The nanobody covered a surface made of a helix, a neighbouring β-strand and the loops at either end of that strand, on an HMA domain-containing protein from Bacteroidota. Its CDR3 ran alongside the strand, pairing backbone to backbone, while framework, CDR2 and CDR3 side chains rested against the helix. All structures and binding changes described here were computed by a structure prediction model, not measured.

Target sequence: MNTLQFKTNINCANCVRAVTPTLNGEPAIASWQVDTENPNKVLTVTTDLSEAQVLALVADAGFQAEKA

Starting nanobody: QWQLVESGGGLVQAGGSLRLSCTASGRLISDYEIGWYRQTAGNEREWVAYIIDPTDTDYADSVKGRFTISRDNAKNTVYLQMNSLKPEDTAVYYCAAFKYEIRGSIIRVTLVSWGQGTPVTVSS

Predicted complex (target, then binder):
């Protein structure tokens, strides 16, 4: 498994709650974290998924991400 | 070793009810956030409900008002009461446990375990 990092617009506790069902529902994601006070709102994901697959999951949840 | 085991699935007529159980062994289920998901063949798992504590629950829009998640810590079990079942509720239902850790502004979520799934079929 690899650790991937993304700049995101996940900027508050409600935003984290909104993305949670999508990220938690993907069995290939072993863990994830968000630092909402970081200027870039960095999402860190531990997974065998590709960067493109994680970007698609974040978009499906209604948020924006780009490789950090 | 920690395991989650779902039970209570089966065949039921539309409009009927089922209660699914998610029982933990080896650890206290009260230490974890518990979610229910469902999956049909060839599709991704769809979120159904979460329970944070006995009073903090959330549901997918498609099941609100029909499904109720609850926790019985004495039995180390989380329940999903499914009422007014529809054919579109037909799926394999999974429970999953997650550990949430909060350090300052950082929220970290770790997948602990998925159950094996319990099939539910709702006939028209």
């Amino acid at each position: 498994m690899n650790t991937l990092q993304f700049k995101t617009n996940i900027n508050c506790a409600n935003c984290v709650r909104a993305v949670t069902p999508t990220l938690n529902g993907e069995p290939a994601i072993a863990s994830w974290q968000v630092d909402t006070e970081n200027p870039n709102k960095v999402l860190t994901v531990t997974t065998d998924l590709s960067e493109a697959q994680v970007l698609a999951l974040v978009a499906d949840a209604g948020f924006q991400a780009e490789k950090a | 070793q920690w395991q989650l085991v779902e039970s209570g699935g089966g065949l039921v007529q539309a409009g009927g009810s089922l209660r699914l159980s998610c029982t933990a062994s080896g650890r206290l289920i009260s230490d974890y956030e518990i979610g229910w998901y469902r999956q049909t063949a060839g599709n991704e798992r769809e979120w159904v409900a979460y329970i944070i504590d006995p009073t903090d629950t959330d549901y997918a829009d498609s099941v609100k008002g029909r499904f109720t998640i609850s926790r019985d810590n004495a039995k180390n079990t989380v329940y999903l009461q499914m009422n007014s079942l529809k054919p579109e509720d037909t799926a394999v239902y999974y429970c999953a446990a997650f550990k949430y850790e909060i350090r300052g502004s950082i929220i970290r979520v770790t997948l602990v375990s998925w159950g094996q799934g319990t099939p539910v079929t709702v006939s028209s």

Residues are numbered sequentially along each chain, not by an antibody scheme. Every mutation was made in the nanobody, on the current lead, and judged against that lead.

In the first trial, I107T was predicted to bind more tightly and became the current lead. Both residues at this CDR3 position touched target V16 and made a backbone hydrogen bond with target V34. Threonine kept the β-branched shape in a smaller, more polar form, but the unchanged contacts did not explain the gain.

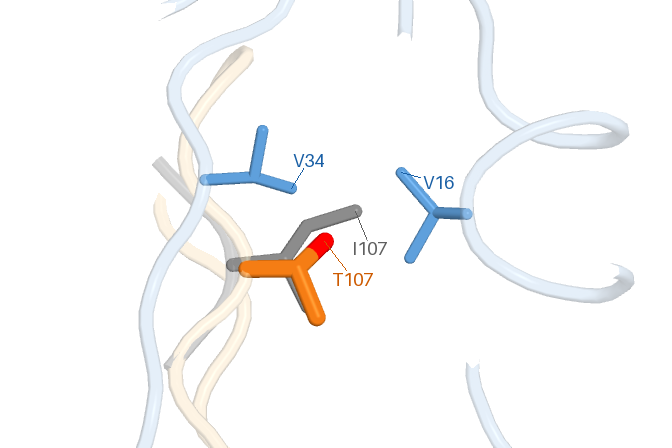
I107T beside target V16 and V34, with the old side chain in gray, the new one in orange and target residues in blue. These views use one predicted model apiece and draw its polar contacts as dashes; the description keeps to bonds found in a majority of the models.

Y100Q, also in CDR3, was predicted to be neutral and was not kept. Tyrosine had rested on target T20 and hydrogen-bonded to target N24, whereas glutamine made no lasting contact. Those interactions apparently contributed little.

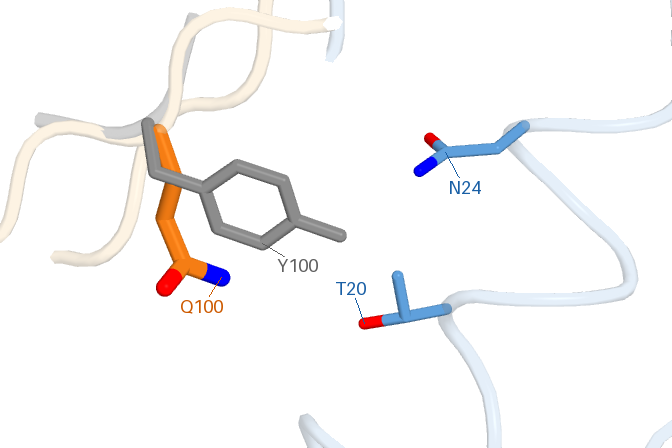
Y100Q with target T20 and N24.

F98S ranked far lower. The CDR3 phenylalanine had lain against N24 on the target helix, which serine scarcely reached. Removing the ring probably left a gap in the interface.

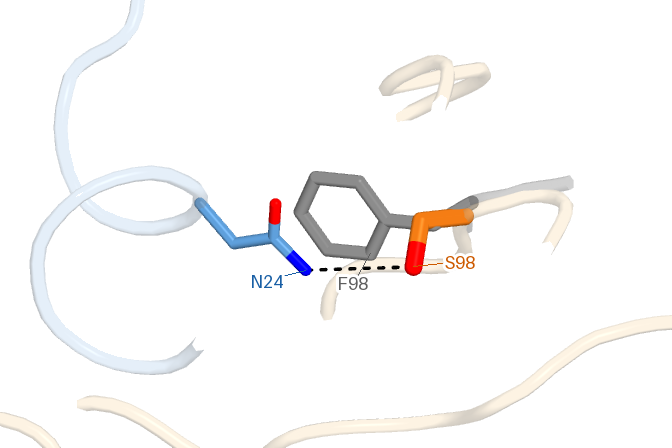
F98S with target N24.

F98W gave a better predicted binder and joined I107T in the current lead. Tryptophan lay against target N24 as phenylalanine had, and its broader ring may have covered that part of the helix more fully.

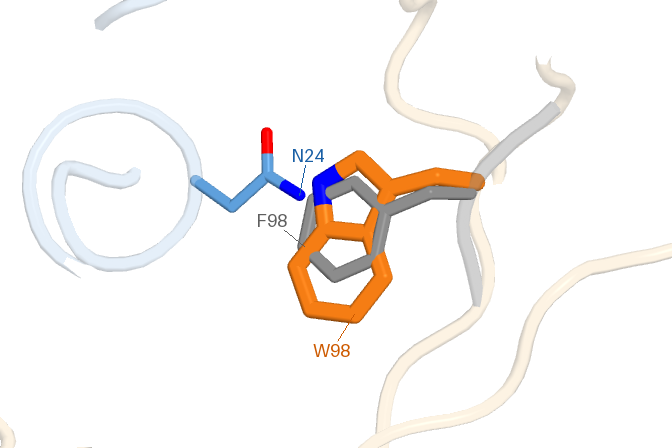
F98W with target N24.

R108S left the ranking about level, so arginine stayed. On the CDR3 strand, its long side chain had leaned on target Q33, and serine hydrogen-bonded to that residue instead. The exchange seemed an even one, with no evident need for the charge.

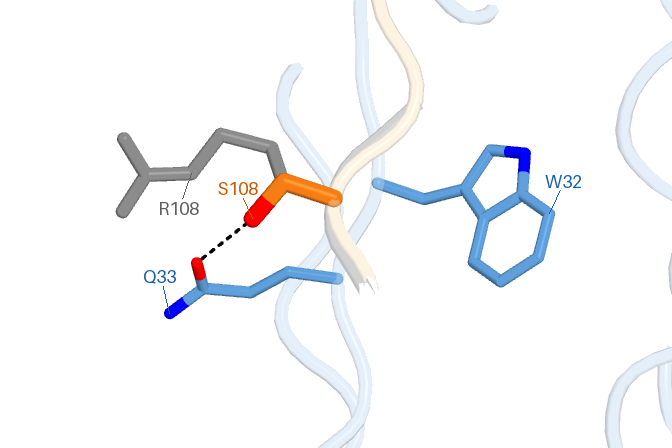
R108S near target W32 and Q33.

T107Y made little difference to predicted binding and was set aside. Tyrosine preserved the contacts with target V16 and V34 and also reached target A13 and T36. There was evidently room for a ring, though touching more of the target brought no advantage.

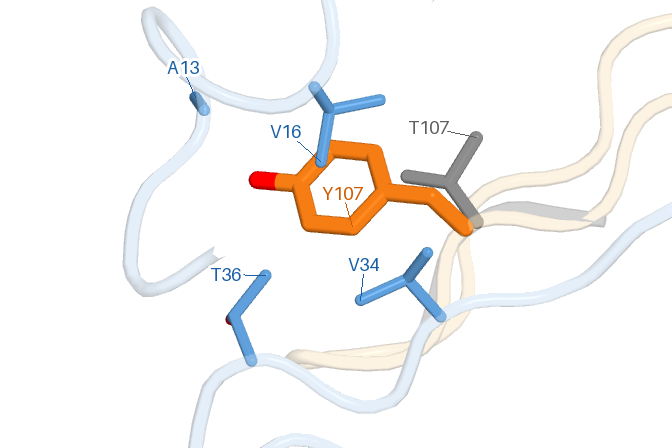
T107Y among target A13, V16, V34 and T36.

V109T was predicted to bind far more weakly. This CDR3 residue still paired with the backbone of target W32 and lay against it, but a hydroxyl had replaced a methyl group, plausibly a costly change in a sheltered spot. Elsewhere, among other shifts, framework Y37 traded a hydrogen bond to the backbone of target P21 for one to that of target N24.

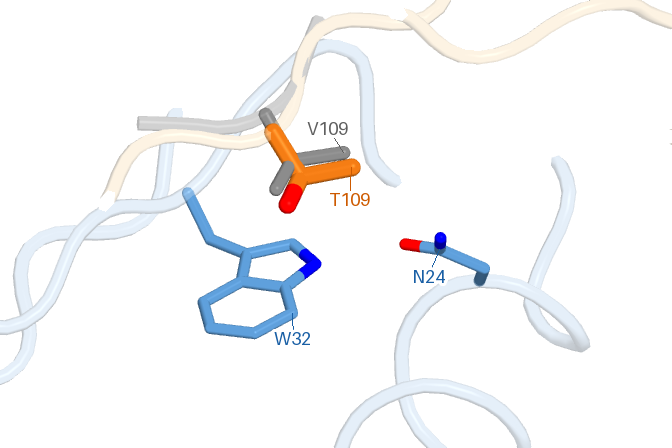
V109T with target N24 and W32.

W98Y was a poorer predicted binder. Tyrosine stayed against target N24 and added a hydrogen bond to its backbone. That bond apparently could not make up for losing the wider surface of tryptophan.

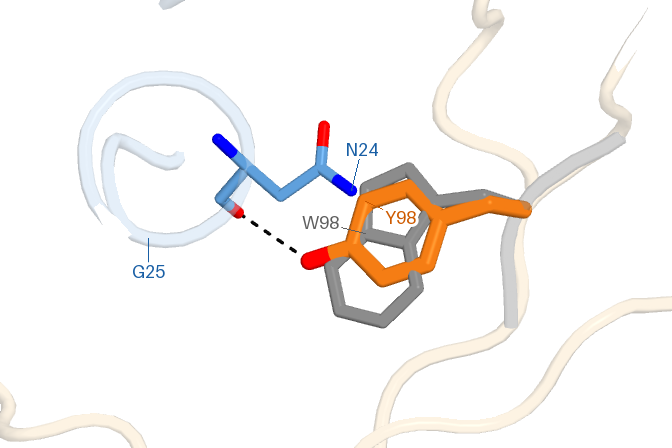
W98Y beside target N24 and G25.

T110S was predicted to be strongly deleterious. The CDR3 threonine had sat against target S31, while serine only grazed target A30 and S31. In CDR2, Y50 also lost its contact with target T20 and its hydrogen bond to target N24. Threonine's extra methyl group may have supplied packing and, because β-branching favors extended backbones, steadied the strand.

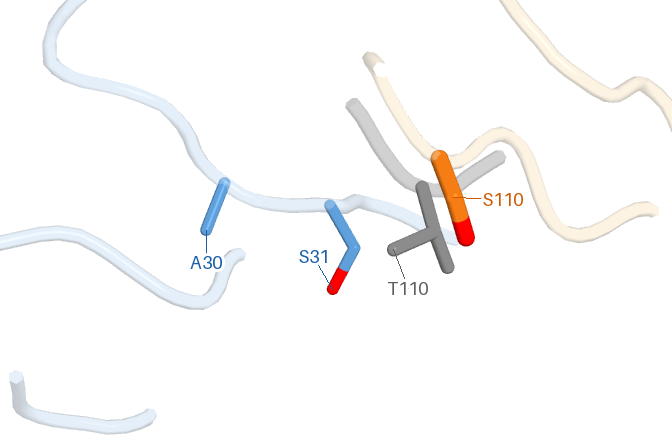
T110S with target A30 and S31.

With W98D, the design ranked far lower. The model could not place this variant reliably on the target, so its contacts could not be read. A small, charged carboxylate was presumably a poor substitute for the ring that had covered target N24, being costly to remove from water.

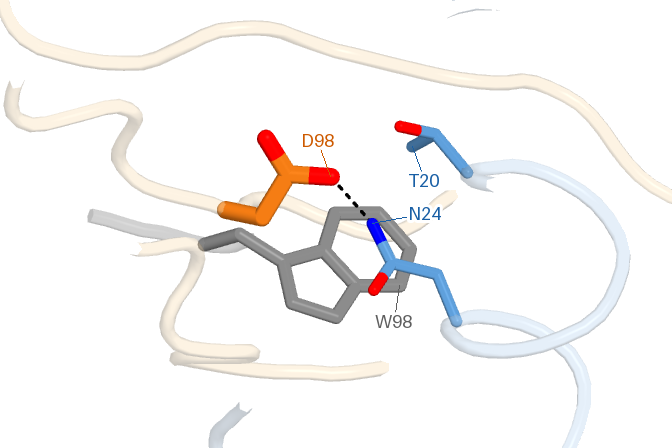
W98D with target T20 and N24.

R108T ranked about the same as the current lead and was not adopted. Threonine retained arginine's packing against target Q33 and added a hydrogen bond to it, again suggesting that a short polar residue could serve here.

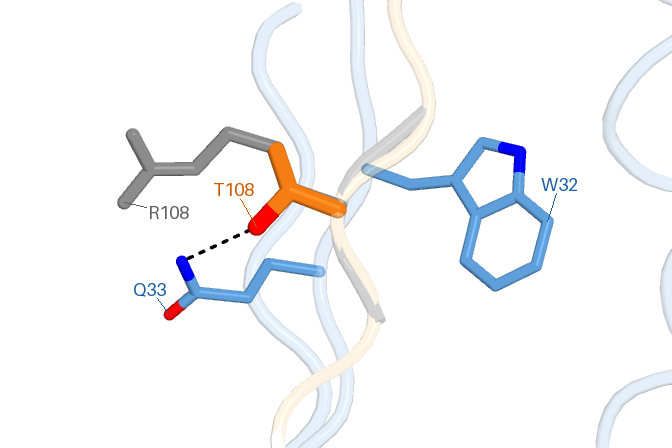
R108T near target W32 and Q33.

V109M was predicted to weaken binding. Methionine maintained the backbone pairing and packing with target W32, but contacts changed elsewhere: framework Y37 again switched backbone partners, framework W114 left target G25, and CDR1 E33 formed a salt bridge with target R17. The longer side chain may have nudged the nanobody out of place. Together with V109T, this suggested that both shape and nonpolar character mattered.

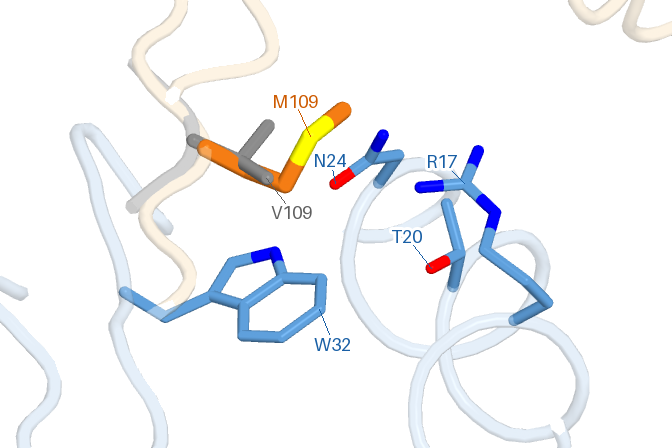
V109M with target R17, T20, N24 and W32.

For R108K, the prediction was essentially unchanged, and so was the current lead. Lysine, another long and positively charged residue, leaned on target Q33 as arginine had.

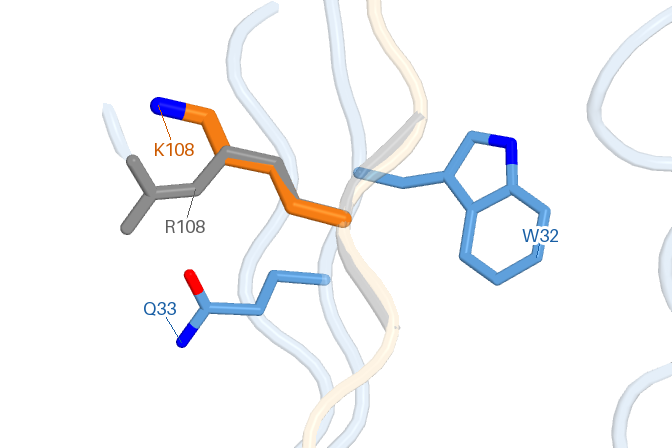
R108K near target W32 and Q33.

I106V was predicted to be neutral and was not carried forward. Although one carbon smaller, valine at this CDR3 position still touched target Q33 and D35, so the extra carbon seemed dispensable.

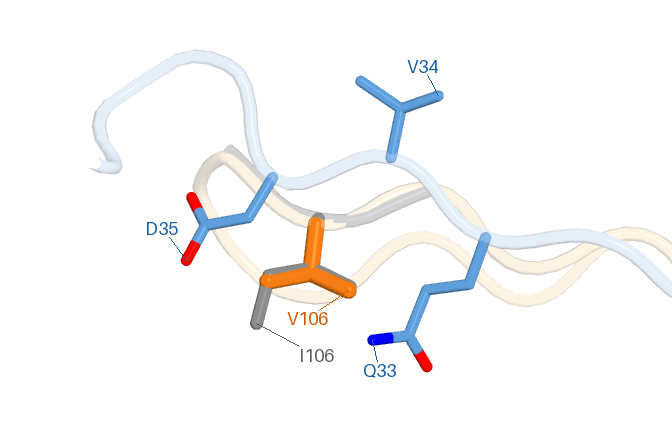
I106V alongside target Q33, V34 and D35.

T107N ranked lower. Its own contacts with target V16 and V34 persisted, but nanobody Y50 lost its packing on target T20 and its hydrogen bond to target N24, and nanobody T110 came away from target S31. New contacts joined nanobody E33 and I52 to target R17, and nanobody W98 to target T20. Asparagine favors β-strands less than isoleucine, threonine or tyrosine does, which may have unsettled the fit.

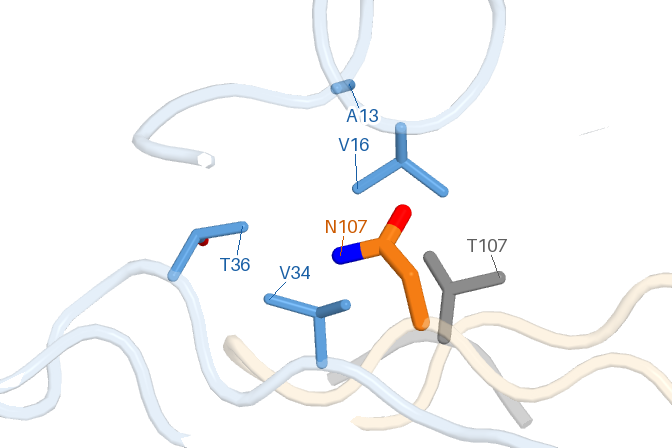
T107N among target A13, V16, V34 and T36.

E33R, in CDR1, was predicted to be beneficial and became the current lead. Neither glutamate nor arginine made a persistent contact with the target, so direct contacts did not account for the result. Reversing the charge may have acted indirectly, through neighbouring nanobody side chains.

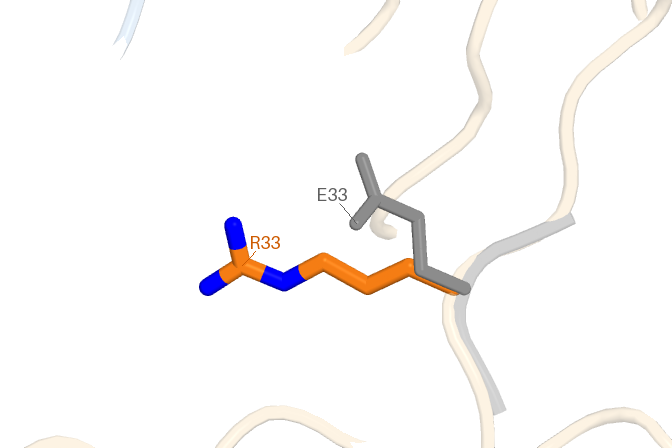
E33R, with no target residue close enough to be drawn.

The best design overall was E33R/F98W/I107T, which ranked far higher than the starting nanobody. Its confidently modelled interface included salt bridges from CDR2 D56 and D58 to target R17, absent at the start.

Final nanobody: QWQLVESGGGLVQAGGSLRLSCTASGRLISDYRIGWYRQTAGNEREWVAYIIDPTDTDYADSVKGRFTISRDNAKNTVYLQMNSLKPEDTAVYYCAAWKYEIRGSITRVTLVSWGQGTPVTVSS

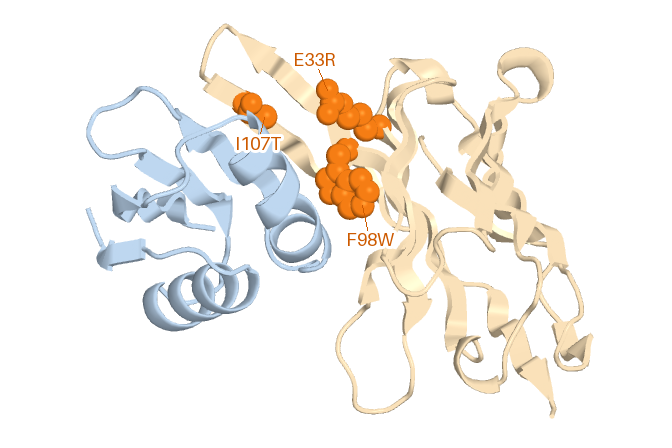
The final complex, with the target in pale blue, the nanobody in pale orange and the side chains that differ from the start as orange spheres.

Along the target strand, the predictions favored a CDR3 whose residues 105, 107, 109 and 111 paired with the backbone of target T36, V34, W32 and A30. They preferred valine at 109 over threonine or methionine, and threonine at 110 over serine. At 107, threonine ranked above isoleucine and asparagine, with tyrosine about equal to it. Position 106 accepted valine as well as isoleucine, and 108 tolerated both short polar and long basic side chains.

Over the target helix, the predictions favored a large aromatic residue at nanobody position 98, with tryptophan the best of those tried. Nanobody Y37, W47, Y50 and W114 also lined the helix but were never varied, while Y100 could give way to glutamine. Outside the direct contacts, arginine was preferred to glutamate at nanobody position 33. The changes most worth avoiding were a small polar or acidic residue at 98, a hydroxyl at 109 and loss of the methyl group at 110.